Side-chain swaps in an antibody against an integrase DNA-binding domain

The starting design is an antibody Fv set against an Enterobacterales integrase DNA-binding domain-containing protein. All structures and binding effects here are computed predictions, not measurements.

Target: MLLNDFKIRSAKPTDKAYTLNDGKGLSLIISPNGVKGWRFRYQFGGKAHMISFGVYGPVSLADARRQREEAKSALANGTNPSDARKAEKIALKYPAKKYL

Starting design: VH: QVQLKQSGAELMKPGASVKISCKATGYTFTGYFMEWVKQRPGHGLEWIGEIYPGTGYTNYNEKFKGKATLTADTSSNTAYMQLSSLTSEDSAVYYCARLVTIDYDKGGKTDGAFWGQGTSVTVSS VL: DIQLTQSPASLSASVGETVTITCRASGNLNNSVAWYQQKQGKSPQLLVYNADNLADGVPSRFSGSGSGTQYSLKINSLQPEDFGNYYCQHAGGRVITFGGGTKLELK

Predicted complex (target, then binder):
């Protein structure tokens, strides 16, 4: 169930996007063009939300897990993680993936 | 059938630059990372870095930043590695490789791992 | 970054013997370990991936095992074609690391 770097690196792109789960709201989307994007799903204000933590490569599994824990901490303090993310929109070499 | 075919051996002088090619056939070049590996006698295998041809994303071993530059030409399905400011420490065999891939969407079928034949670079003193 | 220490550095054995090569890591690899064979003058060939998965076409006398920081490649009943060099590999999120290698020679 939990990801490791082998599973992420070995994931073959297919003709449709598919998801590999790391649990606790974190998942990785394998796009047809081979881009592997981090998603975090959570509840806020009674509604489901999903945000991107960037792409695998620039954002490691450890980095994505750290961002999950930071987002969970924001939720515990009553803050929507997507609002905190607006302050962190400095572009990486690759654009952050939007919600698919 | 997947093949990675590398350019031929190079004899170089100190201070020069060399560019090694790796032509990929038999698979979708833009959909897989390409790894570059150095092998000197007595030093085993050493990872240089990787490129994702579909986006141009590169990731380097810190030891090789400033030494190696990875590029890809998607029109010719060819990856390149340029080595700059050559010294005798750069004398080695260099490989391109595509590591094992698995089709997790279709039951975990393996797609194998593939290595080029290697390119020997010799830097004369 | 993860460092890999491979042992032994060299090993002499006879056809029919069973040998074990060990790869020790400076941190938890979470089974992200591969093993390669390289014969002289040839490119590396994948034997094992994800710690214990045998690659297609590799004889069943090869096996991988381990967890955490310690991993092993075992070769049962050595054959003449098994002599050569062996490398463990870890592919992390940012860095790929190889062990120092093991030269397996005919006694």
């Amino acid at each position: 169930m939990l990801l490791n770097d082998f599973k992420i690196r070995s994931a073959k792109p297919t003709d449709k996007a598919y998801t590999l789960n790391d649990g606790k709201g974190l998942s990785l989307i394998i796009s047809p063009n081979g881009v592997k994007g981090w998603r975090f799903r959570y509840q806020f204000g009674g509604k489901a939300h999903m945000i991107s933590f960037g792409v695998y490569g620039p954002v490691s599994l450890a980095d994505a897990r750290r961002q999950r824990e930071e987002a969970k901490s924001a939720l515990a303090n009553g803050t929507n993680p997507s609002d905190a993310r607006k302050a962190e929109k400095i572009a990486l070499k690759y654009p952050a993936k939007k919600y698919l | 059938q997947v093949q990675l075919k590398q350019s031929g051996a190079e004899l170089m002088k100190p201070g020069a630059s060399v560019k090694i090619s790796c032509k990929a056939t038999g698979y979708t070049f833009t959909g897989y990372f390409m790894e570059w590996v150095k092998q000197r006698p007595g030093h085993g295998l050493e990872w240089i870095g990787e490129i994702y041809p579909g986006t141009g994303y590169t990731n380097y071993n810190e030891k090789f930043k400033g030494k190696a530059t990875l590029t890809a030409d998607t029109s010719s399905n060819t990856a390149y590695m340029q080595l700059s400011s050559l010294t005798s420490e750069d004398s080695a065999v260099y490989y391109c490789a595509r590591l094992v891939t698995i089709d997790y969407d279709k039951g975990g079928k393996t797609d194998g791992a593939f290595w080029g034949q290697g390119t020997s670079v010799t830097v004369s003193s | 970054d993860i460092q890999l220490t491979q042992s032994p550095a060299s090993l002499s054995a006879s056809v029919g013997e069973t040998v074990t090569i060990t790869c020790r890591a400076s941190g938890n690899l979470n089974n992200s370990v591969a093993w390669y064979q390289q014969k002289q003058g040839k490119s590396p060939q994948l034997l094992v991936y994800n710690a214990d998965n045998l690659a297609d076409g590799v004889p069943s006398r090869f096996s991988g095992s381990g967890s955490g920081t310690q991993y092993s490649l075992k070769i049962n009943s050595l054959q003449p074609e098994d002599f050569g060099n062996y490398y463990c590999q870890h592919a992390g999120g940012r860095v790929i690391t190889f062990g120092g290698g093991t030269k397996l020679e005919l006694k």

Numbering is sequential along each chain. Binder residues are marked heavy or light; all others are the target's. Heavy CDR-H3 lies along the target's F6 to K12 stretch and reaches Y18 and L20. Both chains surround helix residue F6, while heavy E35 and E50 form salt bridges with R9. Light CDR-L3 touches D5, R9, P58 and D63. Each mutant is made from, and compared with, the best design so far.

1. Does heavy I102->D + heavy Y104->F help or harm binding? Prediction: it harms it greatly. The mutant has no reliable placement on the target. In CDR-H3, heavy I102 packed against F6 and S10, and heavy Y104 hydrogen-bonded to S10. A charge beside aromatic F6 and a missing hydroxyl could each contribute.

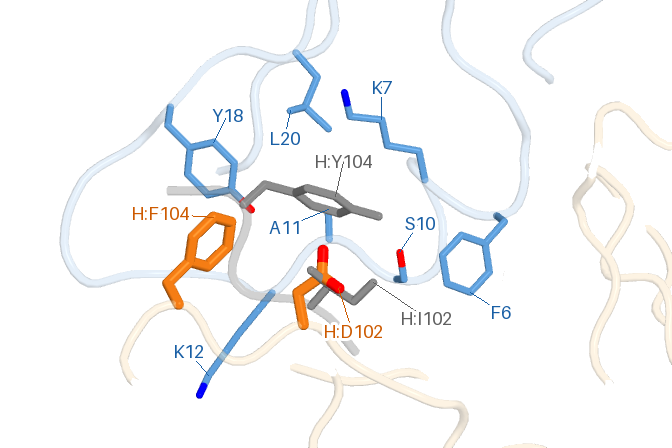
Heavy I102->D + heavy Y104->F overlaid on the earlier pose near target F6, S10 and L20, with old side chains gray, new ones orange and target residues blue. Only one of the repeated predictions is pictured each time, with dashes for its possible hydrogen bonds; only those that persist from model to model count as bonds in the text.

2. Does binding survive heavy G56->T + heavy Y104->K intact? Prediction: no, it weakens sharply. Again no dependable pose emerges. Heavy G56, in CDR-H2, had no steady contact, whereas heavy Y104 lay against K7, A11 and L20. Lysine probably suits that patch poorly, replacing a broad ring with positive charge near K7.

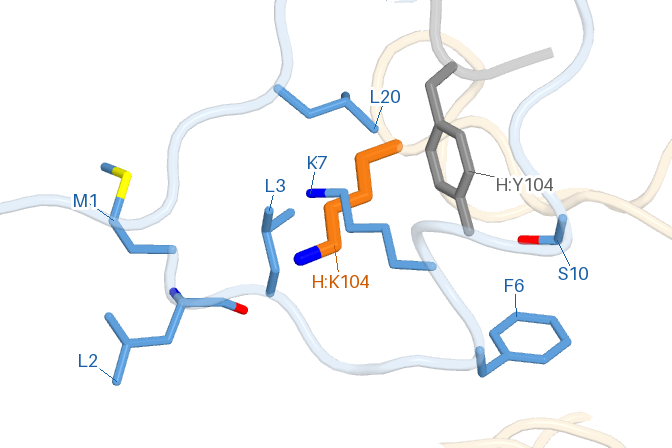
Heavy Y104->K overlaid on the earlier pose, near target F6, K7, S10 and L20.

3. Would heavy I102->L + heavy D103->Q damage the interface? Prediction: no, binding likely holds. Leucine gives up packing on S10 but keeps F6 and the backbone hydrogen bonds to S10 and K12. Glutamine rests against K12 as aspartate did. Similar greasy bulk seems sufficient at heavy 102, but the starting design stays.

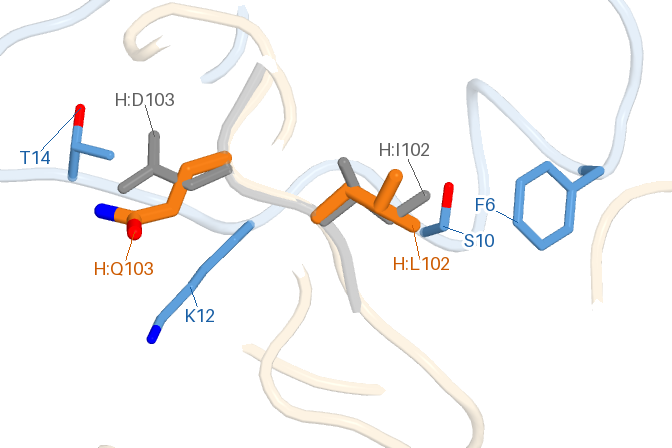
Heavy I102->L + heavy D103->Q with target F6, S10, K12 and T14.

4. Is heavy E50->P + heavy Y52->M a help or a harm to binding? Prediction: neither, really. These CDR-H2 swaps remove a salt bridge to R9 and a hydrogen bond to the G34 backbone, which methionine only grazes. Heavy E35 still pairs with R9, perhaps making a second acid dispensable. The pair is not adopted.

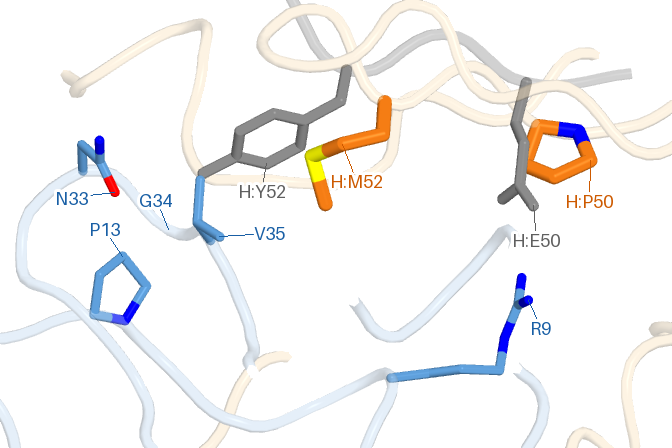
Heavy E50->P + heavy Y52->M with target R9, N33, G34 and V35.

5. Does binding come through heavy Y104->L + light N31->I intact? Prediction: no, it weakens greatly. The pose becomes uncertain. Light N31, in CDR-L1, only brushed N4, so suspicion falls on heavy 104, where leucine offers neither tyrosine's reach nor its hydrogen bond to S10.

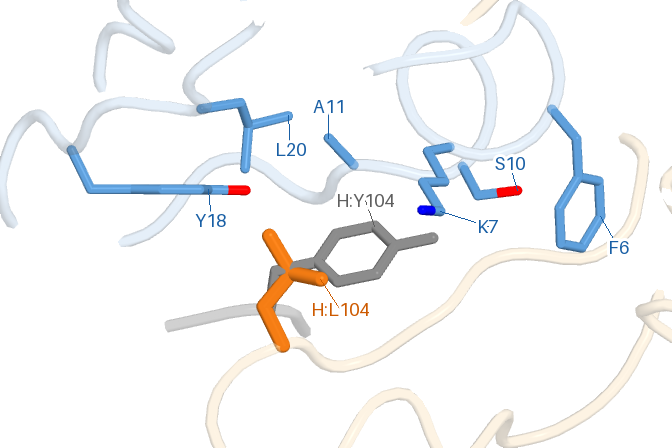
Heavy Y104->L among target K7, S10, A11 and L20.

6. Would the interface be damaged by heavy Y104->F + light S32->K? Prediction: yes, binding likely suffers badly. Phenylalanine keeps K7 and A11 but loses L20 and the S10 hydrogen bond. In CDR-L1, lysine still touches F6 but lacks serine's hydrogen bonds to the D5 and F6 backbone. The pose shifts and other light-chain contacts disappear. Either swap could be responsible.

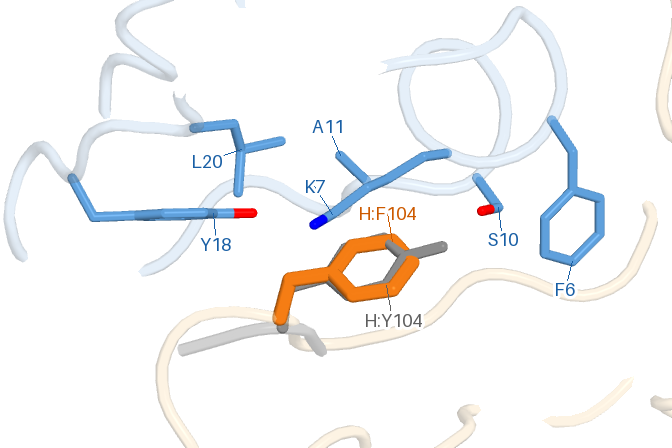
Heavy Y104->F with target K7, S10, A11 and L20.

7. Does heavy T30->A + light G93->L help or harm binding? Prediction: it harms it severely. No convincing pose is found. Heavy T30, in CDR-H1, scarcely met N33, but the backbone of light G93, in CDR-L3, hydrogen-bonded to D5 and R9. Leucine may be too bulky for so close an approach.

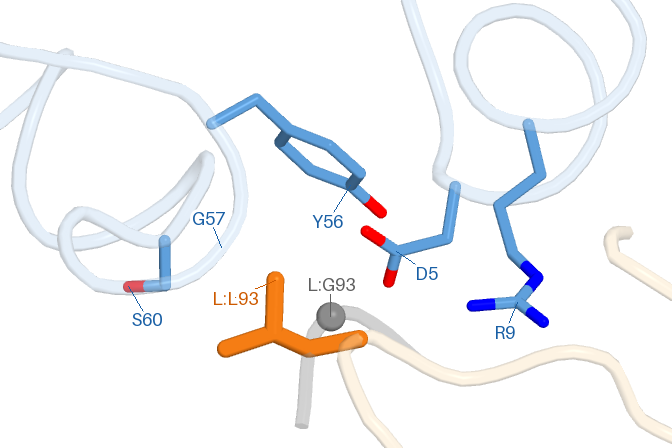
Light G93->L beside target D5, R9, Y56 and S60.

8. Does binding survive heavy Y57->F + light G93->S? Prediction: yes, and it improves. Serine keeps glycine's backbone bonds, adds hydrogen bonds to D5 and the L61 backbone, and packs against S60. In CDR-H2, phenylalanine still covers G57 and P58 but loses the hydrogen bond to G57. The small polar serine is the likelier source of the gain. Both swaps carry forward.

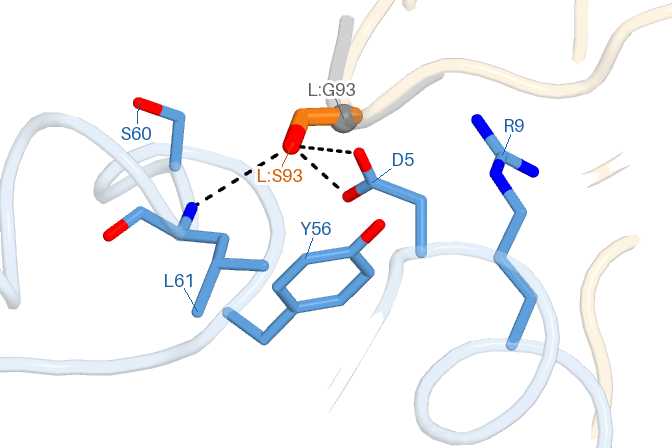
Light G93->S with target D5, R9, S60 and L61.

9. Would heavy F57->T + heavy V100->S damage the interface? Prediction: yes, binding likely suffers. Threonine loses the ring's hold on G57 and P58, and serine, in CDR-H3, only skims F6, where valine packed. Heavy Y104 also loses its S10 hydrogen bond. Reduced nonpolar contact at both sites plausibly outweighs a new salt bridge between heavy D103 and K12.

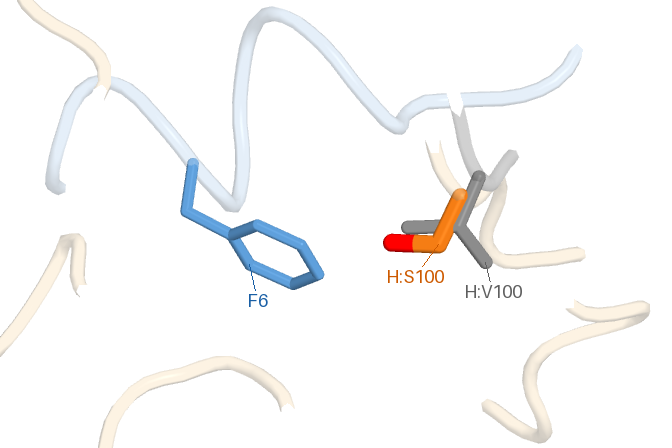
Heavy V100->S next to target F6.

10. Is light A91->L helpful or harmful to binding? Prediction: helpful. This CDR-L3 alanine hardly reached D5, F6 or R9, while leucine packs against R9. It probably fills spare room along the arginine's hydrocarbon stem. The swap stands alone, so it earns the credit, and it joins the best design so far.

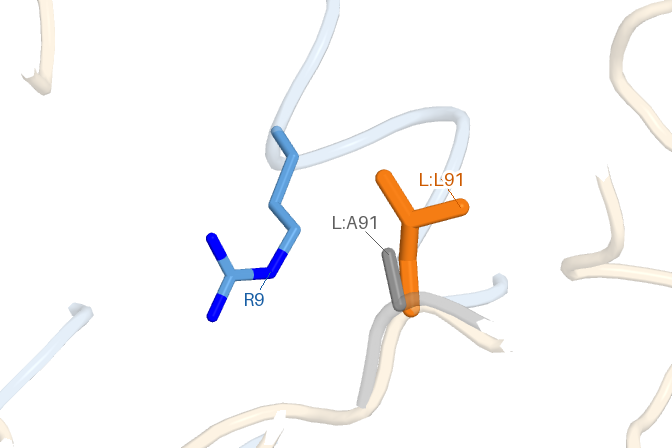
Light A91->L next to target R9.

11. Does binding stay intact with light L91->F + light S93->K? Prediction: no, it weakens sharply. Phenylalanine touches F6 as well as R9, but lysine loses serine's hydrogen bonds to D5, R9 and L61 and makes only glancing contact. As with leucine at light 93, a long side chain appears not to fit.

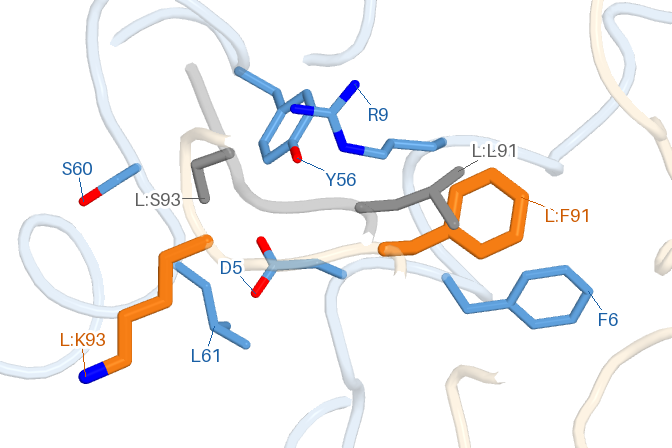
Light L91->F + light S93->K with target D5, F6, R9 and L61.

12. Would heavy D105->N damage the interface? Prediction: no, binding likely holds. Asparagine leans on strand residue Y18 just as aspartate did, though heavy Y52 loses its hydrogen bond to G34. This CDR-H3 contact seems not to need a charge. The best design so far keeps aspartate.

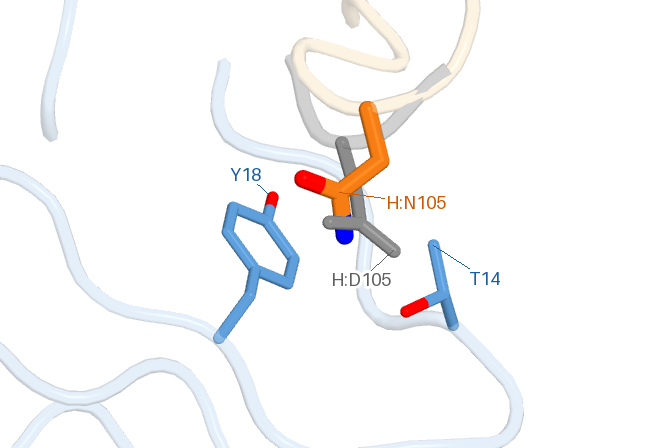
Heavy D105->N with target T14 and Y18.

13. Does light L91->F + light R94->Y help or harm binding? Prediction: it harms it. Light R94, in CDR-L3, formed a salt bridge with D63 and hydrogen bonds to the G57 and P58 backbone. Tyrosine offers only packing on S60 and a hydrogen bond to D63. Losing the charge pair may explain the drop, although phenylalanine, again touching F6 and R9, could share the blame.

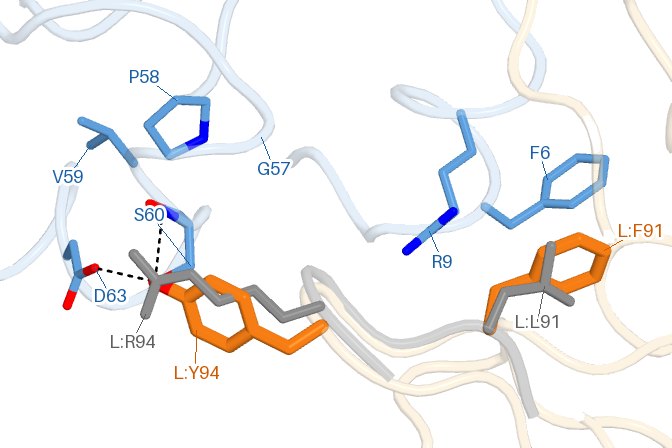
Light L91->F + light R94->Y with target F6, R9, P58 and D63.

14. Does binding survive light L91->D + light I96->E intact? Prediction: no, it weakens greatly. Both CDR-L3 positions packed against R9, and both now form salt bridges with it, while light G92 loses its backbone bond to R9. With heavy E35 and E50 already there, crowding acids together and stripping away their water probably costs more than the bridges return.

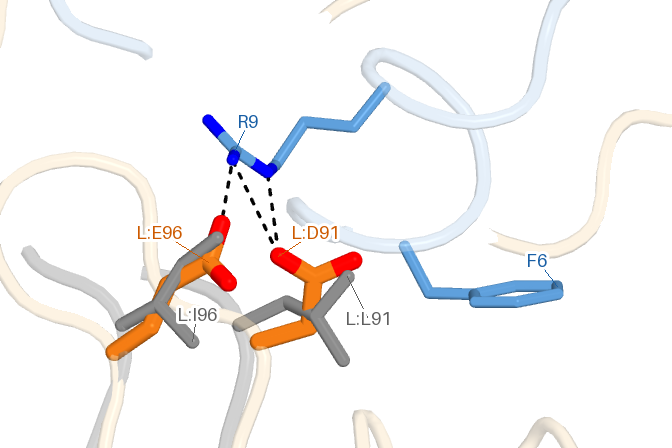
Light L91->D + light I96->E with target F6 and R9.

15. Would heavy G31->K + heavy F57->Y damage the interface? Prediction: no, it likely benefits binding. In CDR-H1, glycine only brushed the target, whereas lysine packs against P13 and N33 and hydrogen-bonds to the P32 backbone. The restored tyrosine covers G57 and P58 as phenylalanine did, so lysine's reach is the likelier cause. Both swaps are kept.

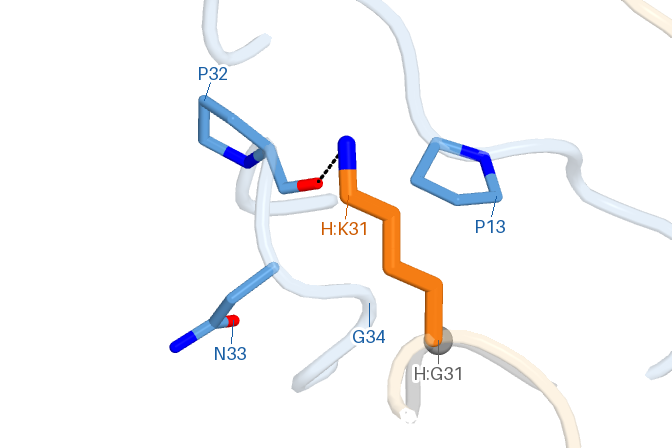
Heavy G31->K with target P13, P32, N33 and G34.

The best design overall carries heavy G31->K + light A91->L + light G93->S. It has a confidently modelled interface and is predicted to bind far better than the start.

Final design: VH: QVQLKQSGAELMKPGASVKISCKATGYTFTKYFMEWVKQRPGHGLEWIGEIYPGTGYTNYNEKFKGKATLTADTSSNTAYMQLSSLTSEDSAVYYCARLVTIDYDKGGKTDGAFWGQGTSVTVSS VL: DIQLTQSPASLSASVGETVTITCRASGNLNNSVAWYQQKQGKSPQLLVYNADNLADGVPSRFSGSGSGTQYSLKINSLQPEDFGNYYCQHLGSRVITFGGGTKLELK

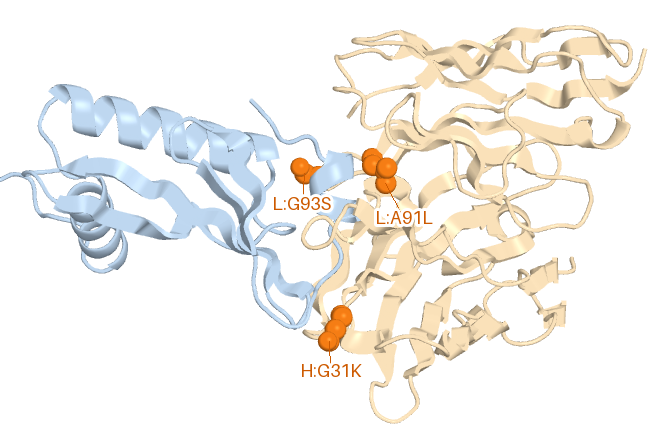
The whole final complex, with the target pale blue, the binder pale orange and side chains that differ from the start as orange spheres.

The predictions favor a binder that encloses target F6 and R9. Near F6, that means nonpolar side chains at heavy 100 and 102. Around R9, it means leucine at light 91 and isoleucine at light 96, with heavy E35 supplying a counter-charge. They also favor tyrosine at heavy 104 against S10 and L20, serine at light 32 and 93 for close hydrogen bonds, arginine at light 94 for D63, an aromatic ring at heavy 57 over P58, and lysine at heavy 31 reaching P32. They disfavor replacing heavy Y104, long side chains at light 93, polar swaps beside F6 and extra acids around R9. Apart from light L91, these preferences are inferred from paired swaps.